# Designing a minibinder for a bacterial phosphate acetyl/butaryl transferase domain-containing protein

Target sequence: MSDIFILEYPDRADNKFVMITDGGMTLAPDLRNKVELINNAVDVAHALGNPNPKVAVLSATEFVVHNLPSTLDAAALAKMNERGQIKGCVVDGPLALDNALSQQAAEEKGIKSSVAGHAEILVAANIESANSLAKSTTYFASLPLAHVIVGGRVPILIPSRADKRDAKLFSIALGMIMSEFYKSMDEA

Starting binder: MIYKAIQEFLEENIDSDADADELFDEFEEYLRENYDDEETQEILDEEREELMFIFRHMFWNRKRARQ

In silico complex, binder last:
């Protein structure tokens, strides 16, 4: 299961919606965990009508640096996508946040990528960076935000009536939509 | 229910000149007239802003796919 924040970025020209994962569930994702994070976020993108989302695997730099594990994971994930191990999306990384979101920033660094500047899904190195990034959109920029938990092809846990306090932290409507989406995939 | 309702409504209405907010107002009326189950009405009463956010997202994706 993974936690996905979706924000609306109304001034962005090519995609006004960006997903951030995982800010709430996966503490310190290893490579295998990051594949699952990507697959879960891609499911949300597909459900919402984006059949081939652009995924940026975030790090502090665009270079692969042996002692910065997020850059190693990012390079591996991009190659796994190229080789068909991760499907339904385009993955690139490592990318710093500015390179992922700003075409100008990516061009100034000489980054040649269909993802750089156009990212629609941001995979953070750990829960702390994802959570901080997602919350900064609310508290610094007042951007609209939605929040969902997904678990691959298993049903989404929708908050029960007995756990209503925690339900205020998640989008109930989005959770129901993802549940219907997964059901429709099982019936096909 | 609500996912399929959004998909069907957008499929029938995406070619209009209405923006996402105008279409959402029509969609809300469509849900109230055509879906009388407690769960759907509760979402409209309690989760309208989130539903509208989702609707705008799906609208935008569908619009750009037709470009």
């Amino acid at each position: 299961m993974s936690d996905i924040f979706i924000l609306e970025y109304p001034d962005r020209a090519d995609n006004k919606f960006v997903m951030i994962t995982d800010g709430g569930m996966t503490l310190a994702p290893d490579l295998r965990n990051k594949v699952e994070l990507i697959n879960n976020a891609v499911d949300v993108a597909h459900a919402l009508g984006n059949p081939n989302p652009k995924v940026a695997v975030l790090s502090a730099t665009e270079f692969v640096v042996h002692n910065l594990p997020s850059t190693l994971d990012a390079a591996a994930l991009a190659k796994m996508n190229e080789r068909g191990q991760i499907k339904g999306c385009v993955v690139d990384g490592p990318l710093a946040l500015d390179n992922a979101l700003s075409q100008q920033a990516a061009e100034e660094k000489g980054i040649k990528s269909s993802v750089a500047g156009h990212a629609e899904i941001l995979v953070a190195a750990n829960i702390e960076s994802a959570n901080s990034l997602a919350k900064s959109t609310t508290y610094f920029a007042s951007l609209p935000l939605a929040h969902v938990i997904v678990g691959g092809r298993v049903p989404i846990l929708i908050p029960s009536r007995a756990d209503k306090r925690d339900a205020k932290l998640f989008s109930i409507a989005l959770g129901m939509i993802m549940s219907e989406f997964y059901k429709s995939m099982d019936e096909a | 229910m609500i996912y399929k309702a959004i998909q069907e409504f957008l499929e029938e209405n995406i070619d209009s000149d209405a923006d996402a907010d105008e279409l959402f107002d029509e969609f809300e009326e469509y849900l109230r007239e055509n879906y009388d189950d407690e769960e759907t009405q509760e979402i409209l009463d309690e989760e309208r802003e989130e539903l509208m956010f989702i609707f705008r997202h799906m609208f935008w994706n569908r619009k750009r796919a037709r470009q």

All structures and effects on binding described here are computed predictions rather than measurements.

## Helix 1 and the charged side chains of helix 3

The starting binder is the first parent sequence, the design a variant is built from and compared with. What follows from Tyr3→Glu and Arg56→Lys, when binder Tyr3 rests against target Ala47, Ile177, Glu180 and Phe181, and binder Arg56 forms a salt bridge with target Glu8?

The variant ranks far worse and cannot be placed reliably on the target. Glutamate probably suits neither the nonpolar patch nor the target's acidic Glu180, although the shorter lysine may also contribute.

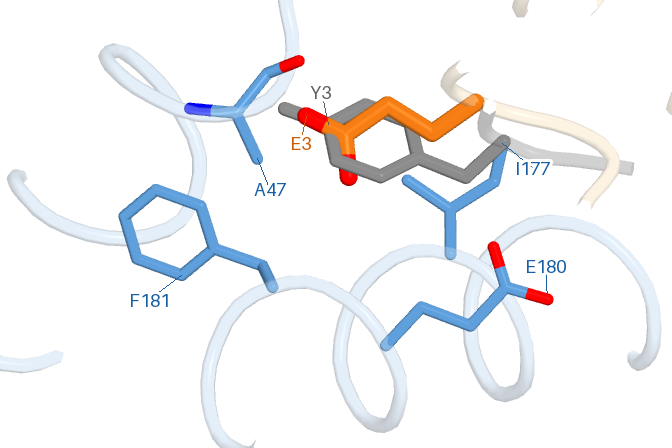
Tyr3→Glu beside target Ala47, Ile177, Glu180 and Phe181, with the old side chain gray, the new one orange and target residues blue. The close-ups each come from a single predicted structure, whose polar contacts are dashed; the discussion ignores those that don't recur across predictions.

Binder Glu39 and Glu47 lean on target Met176 and Ile172, respectively. How do Glu39→Met and Glu47→Asn fare alongside Arg56→Ile, at the bridge to target Glu8?

They come out far behind in the prediction, with no dependable binding geometry. Isoleucine cannot form the salt bridge, which is one plausible cause.

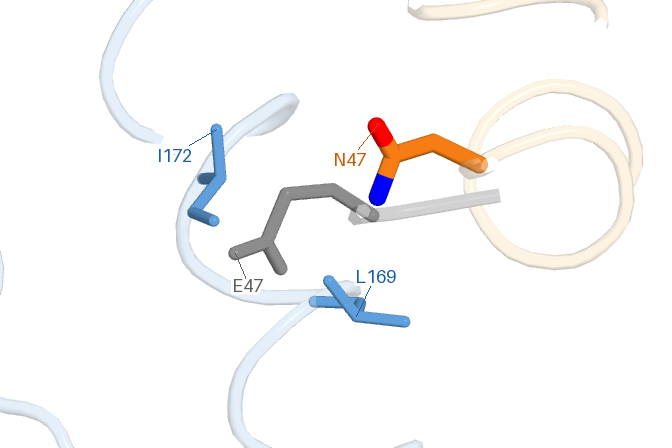
Glu47→Asn near target Leu169 and Ile172.

What happens with Arg56→Met and Arg64→Val, which replace the partners of target Glu8 and Glu120?

The modelled interface deteriorates sharply, and the binder's position becomes uncertain. Both new side chains are uncharged, suggesting that at least one of these charge pairs matters.

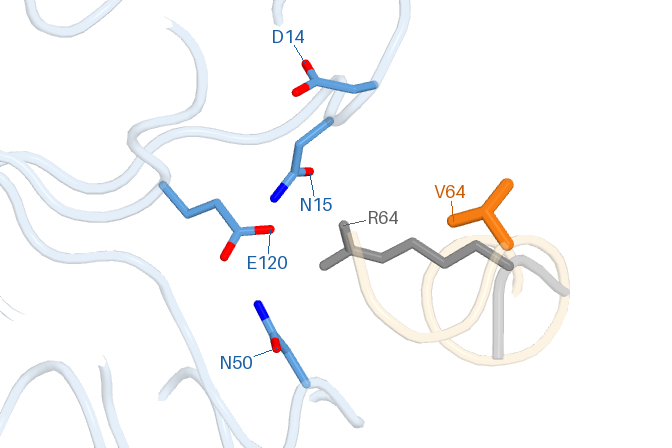
Arg64→Val, overlaid on the parent's pose, near target Asp14, Asn50 and Glu120.

## The nonpolar centre and its borders

Binder Phe53 lies across target Ile6, Leu7, Glu8, Phe17, Pro144 and Ala146. Binder Ile54 meets target Ala173, Leu174 and Ile177, the last of which the binder's own Ile6 grazes. What comes of Ile6→Arg, Phe53→Met and Ile54→Trp?

This variant is far inferior by the score and yields no trustworthy complex. Losing a flat ring, crowding position 54 or adding a charge could each be responsible.

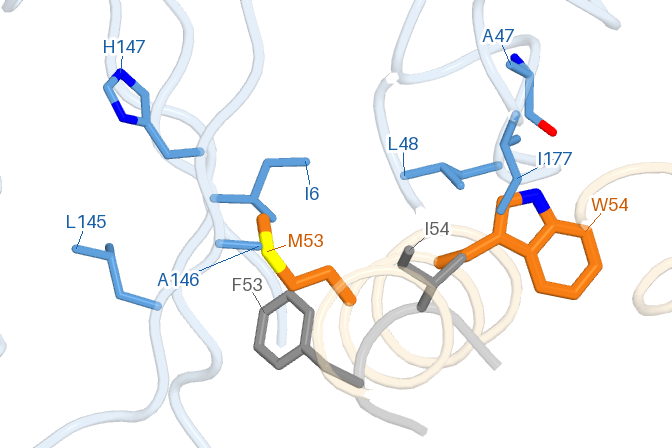
Phe53→Met and Ile54→Trp, overlaid on the parent's pose, among target Ile6, Leu48, Ala146 and Ile177.

How does the binder respond to Ile6→Asp and Ile54→Leu, at the two isoleucines facing target Ile177?

It ranks far worse, and its placement is unresolved. Leucine keeps the size and nonpolar character of isoleucine, so either branching matters here or aspartate is poorly tolerated in helix 1.

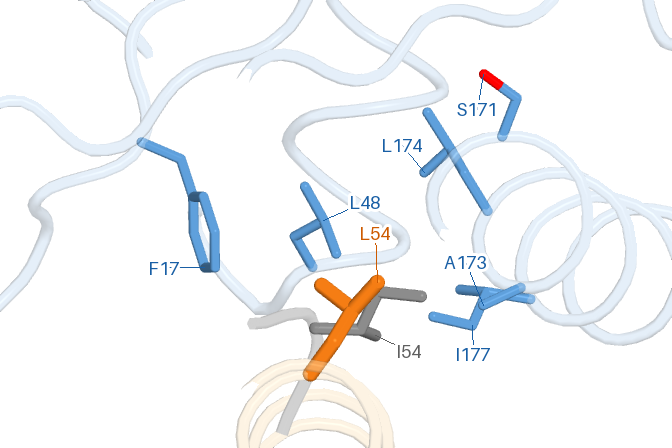
Ile54→Leu beside target Ala173, Leu174 and Ile177.

Binder His57 touches target Phe17 and Leu48, while binder Trp60 covers target Asp14, Lys16 and Phe17. What do His57→Tyr and Trp60→Ser do?

The pair falls far behind in the prediction, leaving no reliable contacts to inspect. Serine gives up a broad aromatic surface, and tyrosine may be too large for its site.

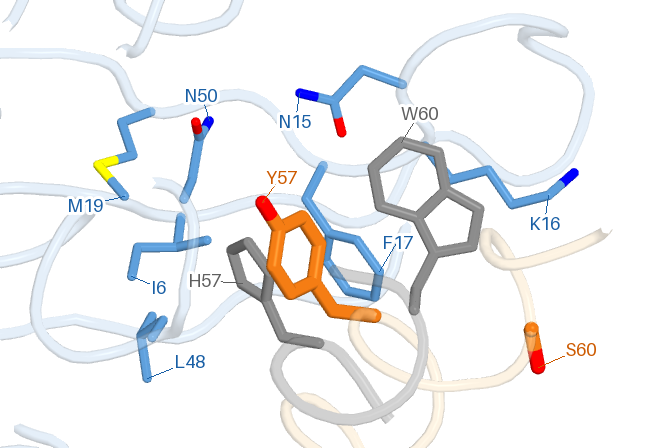
His57→Tyr and Trp60→Ser, overlaid on the parent's pose, near target Lys16, Phe17 and Leu48.

Binder Tyr3 and Ile54 both press on target Ile177. Where do Tyr3→Glu and Ile54→Ser leave the design?

It is much inferior by the score, with no convincing docked arrangement. Two polar replacements presumably leave the target's nonpolar helix face poorly covered.

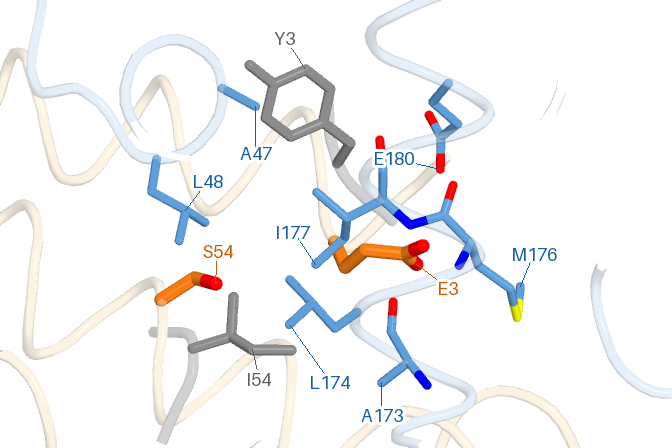
Tyr3→Glu and Ile54→Ser, overlaid on the parent's pose, by target Ala47, Leu174, Ile177 and Glu180.

What about Glu39→Asp, Phe53→Met and Met58→His, whose original side chains contact the target at Met176, the strand surface around Phe17, and Leu48, respectively?

The modelled interface deteriorates greatly, and the binding mode is unclear. Both variants with methionine at 53 have fared badly, hinting that the ring matters, though neither isolates it.

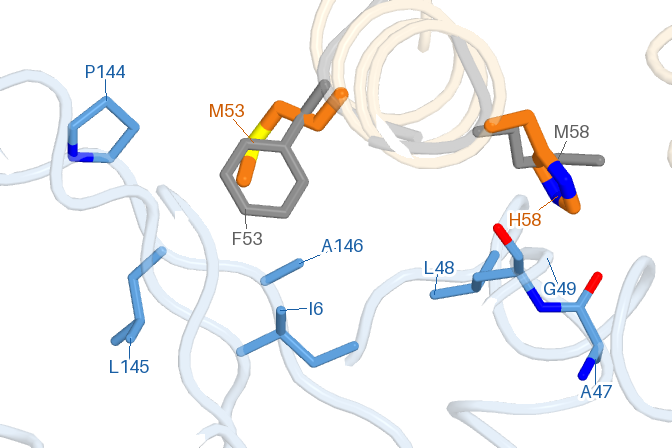
Phe53→Met and Met58→His, overlaid on the parent's pose, near target Ile6, Leu48, Pro144 and Ala146.

Binder Glu50 hydrogen-bonds to target Ser171, a helical turn from where binder Ile54 meets target Leu174. What is the effect of Glu50→Val with Ile54→Lys?

The variant ranks far worse and has no credible placement. Burying lysine's charge among nonpolar residues is a likely cost; valine's share is unknown.

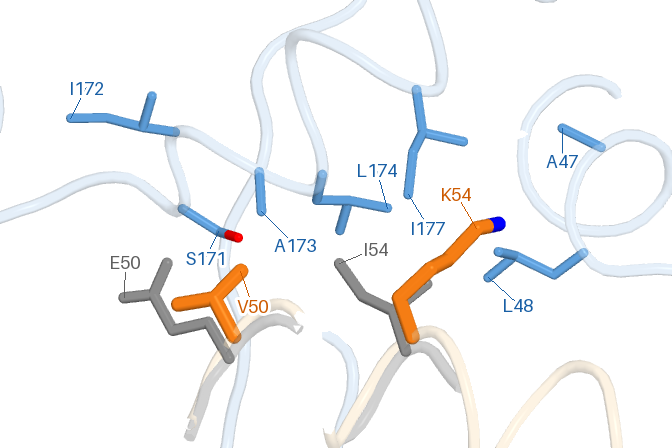
Ile54→Lys and Glu50→Val, overlaid on the parent's pose, beside target Ser171, Leu174 and Ile177.

Phe53→Thr and Ile54→Phe move the aromatic ring from a position on the target's strands to one on its helix. How does that arrangement rank?

It comes out far behind in the prediction, with its geometry in doubt. Threonine may be too small for the broad strand surface, and phenylalanine too bulky for the neighbouring site.

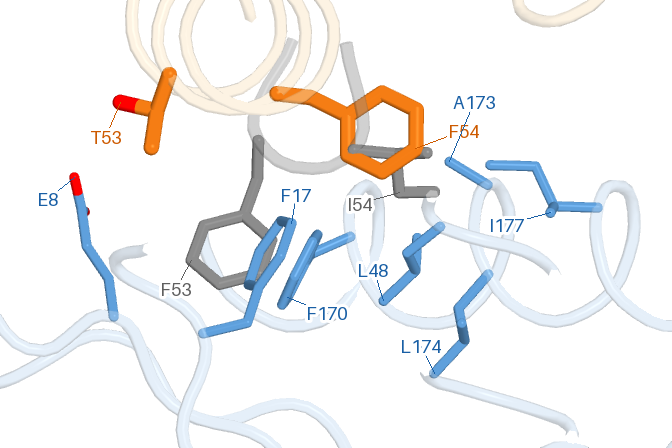
Ile54→Phe and Phe53→Thr among target Glu8, Phe17, Leu174 and Ile177.

What results from Glu39→Val and Arg56→Phe, at the contacts with target Met176 and Glu8?

By the score this variant is far inferior, and no firm pose emerges. Every replacement of binder Arg56 has accompanied a large drop, which points to its salt bridge, although other mutations were always present. The parent sequence is still the starting binder.

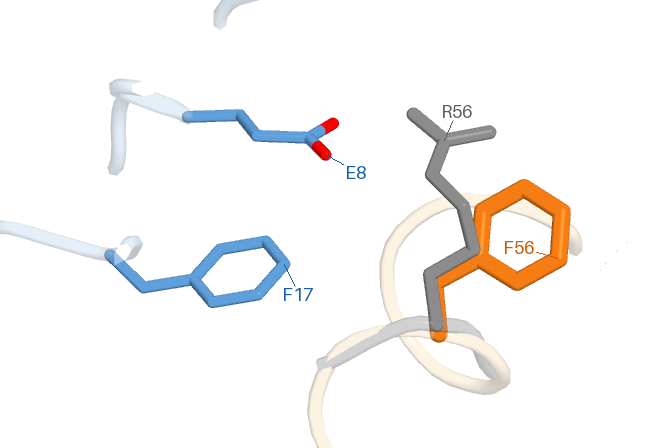
Arg56→Phe, overlaid on the parent's pose, with target Glu8 and Phe17.

Binder Glu50 bonds to target Ser171, and binder His57 lies against target Phe17 and Leu48. What happens with Glu50→Gly and His57→Asn?

The variant ranks better and becomes the parent sequence. Binder Gly50 only brushes target Phe170 and Ala173, and binder Asn57 keeps the contact with target Phe17. Meanwhile, binder Glu49 and Phe53 gain contacts with target Phe170. Removing the side chain at 50 may make room for that ring, but the benefit cannot be assigned to either mutation alone.

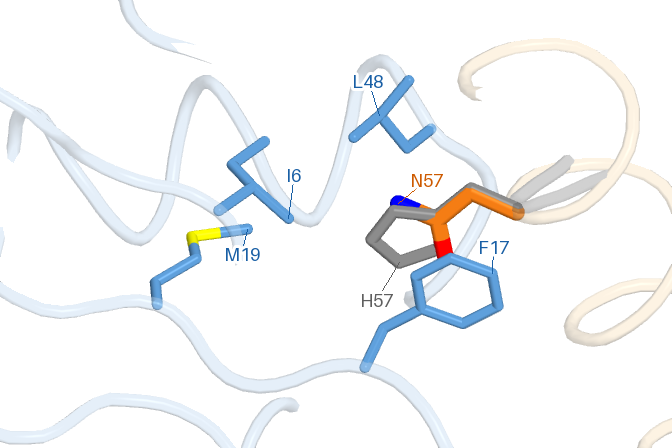
His57→Asn near target Phe17, Met19 and Leu48.

## The binder's ends and the target helix around Ile177

Binder Tyr3 sits on target Ala47, Ile177, Glu180 and Phe181, whereas binder Arg62 has no lasting target contact. How do Tyr3→Trp and Arg62→Tyr fare?

The modelled interface improves, and both mutations are carried forward. Binder Trp3 keeps the same neighbours and the hydrogen bonds to the target's Ala47 backbone and Glu180, while binder Tyr62 skims target Gly49. The larger ring at 3 may cover its patch more fully, though the mutation at 62 could also help.

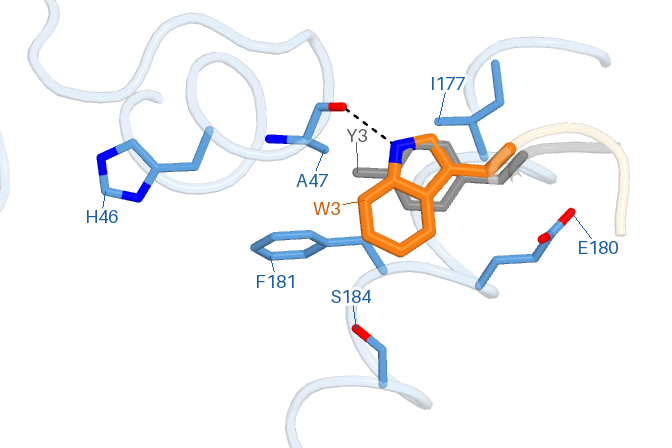
Tyr3→Trp against target Ala47, Ile177, Glu180 and Phe181.

The backbone of binder Met1 hydrogen-bonds to target Glu180, while binder Glu42 and Arg66 have no consistent target partners. What follows from Met1→Gly, Glu42→Tyr and Arg66→Ala?

This variant comes out ahead in the prediction and is the new parent sequence. Binder Gly1 and Tyr42 lightly touch target Glu180 and Ile172, respectively, binder Ala66 remains unengaged, and binder Trp60 loses target Lys16. These contacts do not explain the gain.

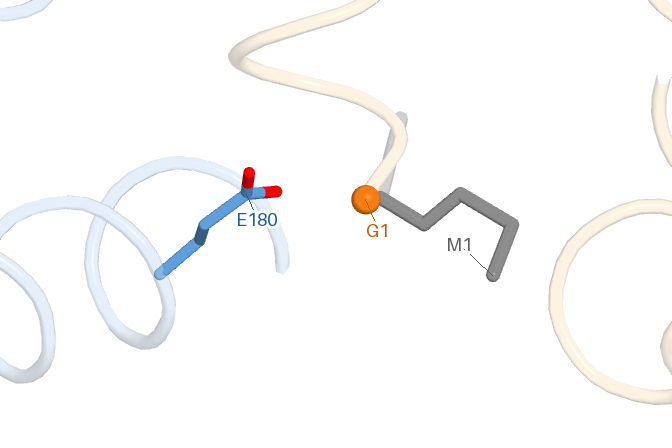
Met1→Gly beside target Glu180.

What do Ile2→Leu and Ile43→Ala change, given that binder Ile2 bonds through its backbone to target Glu180 and binder Ile43 rests on target Met176?

The variant ranks about level, so the parent sequence stays. Both contacts persist and binder Leu2 reaches target Ile177, but binder Trp60 loses target Phe17. Small gains and losses may cancel.

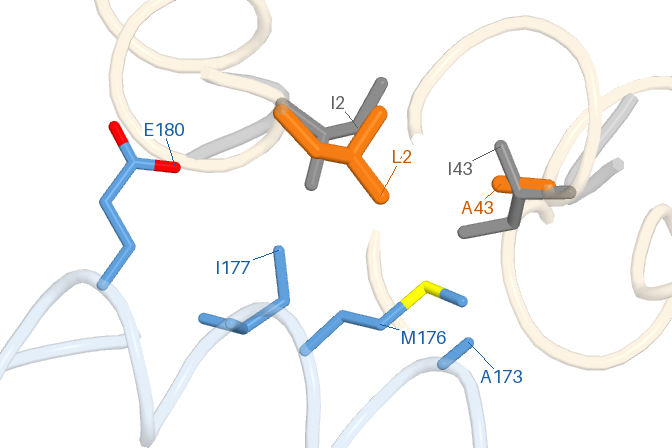
Ile2→Leu and Ile43→Ala near target Met176, Ile177 and Glu180.

Binder Glu39 contacts target Met176, and binder Gly50 lies just within reach of target Phe170 and Ala173. How do Glu39→Leu and Gly50→Ser compare?

The variant is inferior by the score and is not kept. Binder Leu39 still meets target Met176, and binder Ser50 restores the hydrogen bond to target Ser171, but binder Glu49 and Phe53 both lose target Phe170. Glutamate at 50 showed the same pattern, suggesting that packing around this ring is worth more than the hydrogen bond.

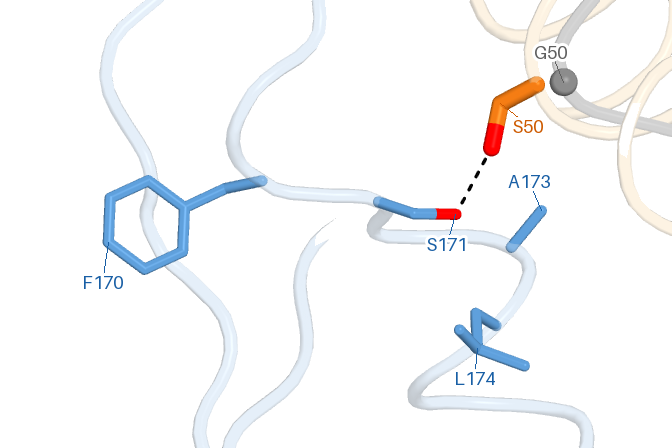
Gly50→Ser beside target Phe170, Ser171 and Ala173.

## The target loop at Gly49 and Asn50

Binder Asn61 hydrogen-bonds to the backbone of target Leu48 and nestles against target Gly49 and Asn50. What happens when Asn61→Tyr is combined with Glu49→Lys, at the contact with target Phe170?

The modelled interface deteriorates steeply. Binder Tyr61 stays on the loop without the backbone bond, binder Lys49 makes no stable contact, and binder Phe53 loses target Leu145. New contacts from binder Trp60 to target Lys16 and binder Arg64 to target Asn50 apparently cannot compensate. Either mutation could drive the drop.

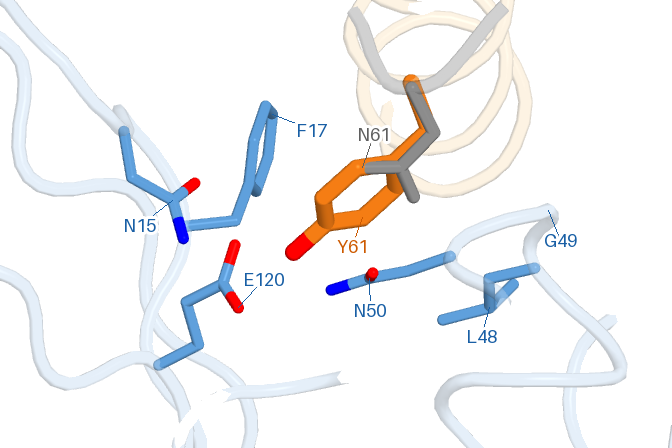
Asn61→Tyr near target Leu48, Gly49 and Asn50.

And Asn61→Pro with Tyr62→Trp, which replace the hydrogen-bond partner of target Leu48 and a glancing neighbour of target Gly49?

This variant ranks far worse and cannot be positioned with confidence. Proline lacks asparagine's hydrogen-bonding amide and probably distorts helix 3; the effect of tryptophan cannot be separated.

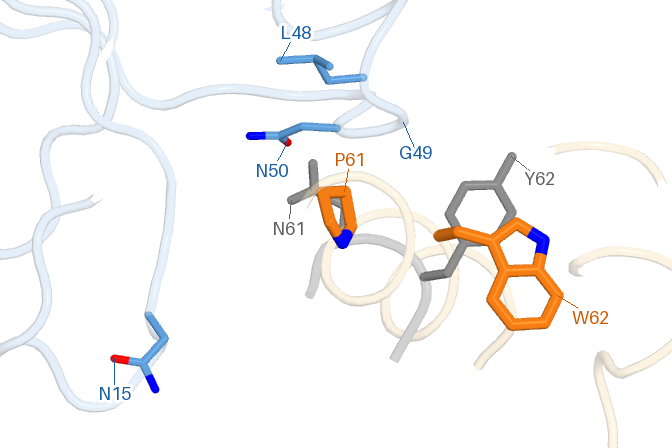
Asn61→Pro and Tyr62→Trp by target Leu48, Gly49 and Asn50.

## The whole interface

The best design carries Met1→Gly, Tyr3→Trp, Glu42→Tyr, Glu50→Gly, His57→Asn, Arg62→Tyr and Arg66→Ala. It ranks far better than the starting binder, and its interface is predicted with confidence.

Its sequence: GIWKAIQEFLEENIDSDADADELFDEFEEYLRENYDDEETQYILDEEREGLMFIFRNMFWNYKRAAQ

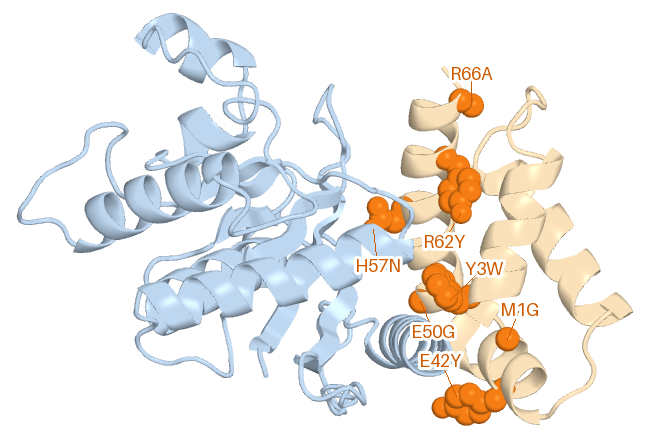
The final complex, with the target pale blue, the binder pale orange and side chains that differ from the start as orange spheres.

Because mutations always came in groups, the preferences at single positions are inferences. The predictions favor a nonpolar centre, with binder Phe53 spread over the target's strands and Phe170, binder Ile54 against target Leu174 and Ile177, and binder Met58 on target Leu48. Large aromatic side chains flank it: binder Trp3 by target Ala47 and Phe181, and binder Trp60 by target Asn15 and Phe17.

Around this centre, they favor arginines at binder positions 56 and 64 for target Glu8 and Glu120, and asparagine at 61 for the backbone of target Leu48. Glycine at 50 with asparagine at 57 is preferred, apparently letting binder Glu49 and Phe53 reach target Phe170. They argue against charge or extra bulk at binder position 54, acid at 3, loss of the rings at 53 and 60, proline at 61, and side chains at 50 that trade packing on target Phe170 for a hydrogen bond.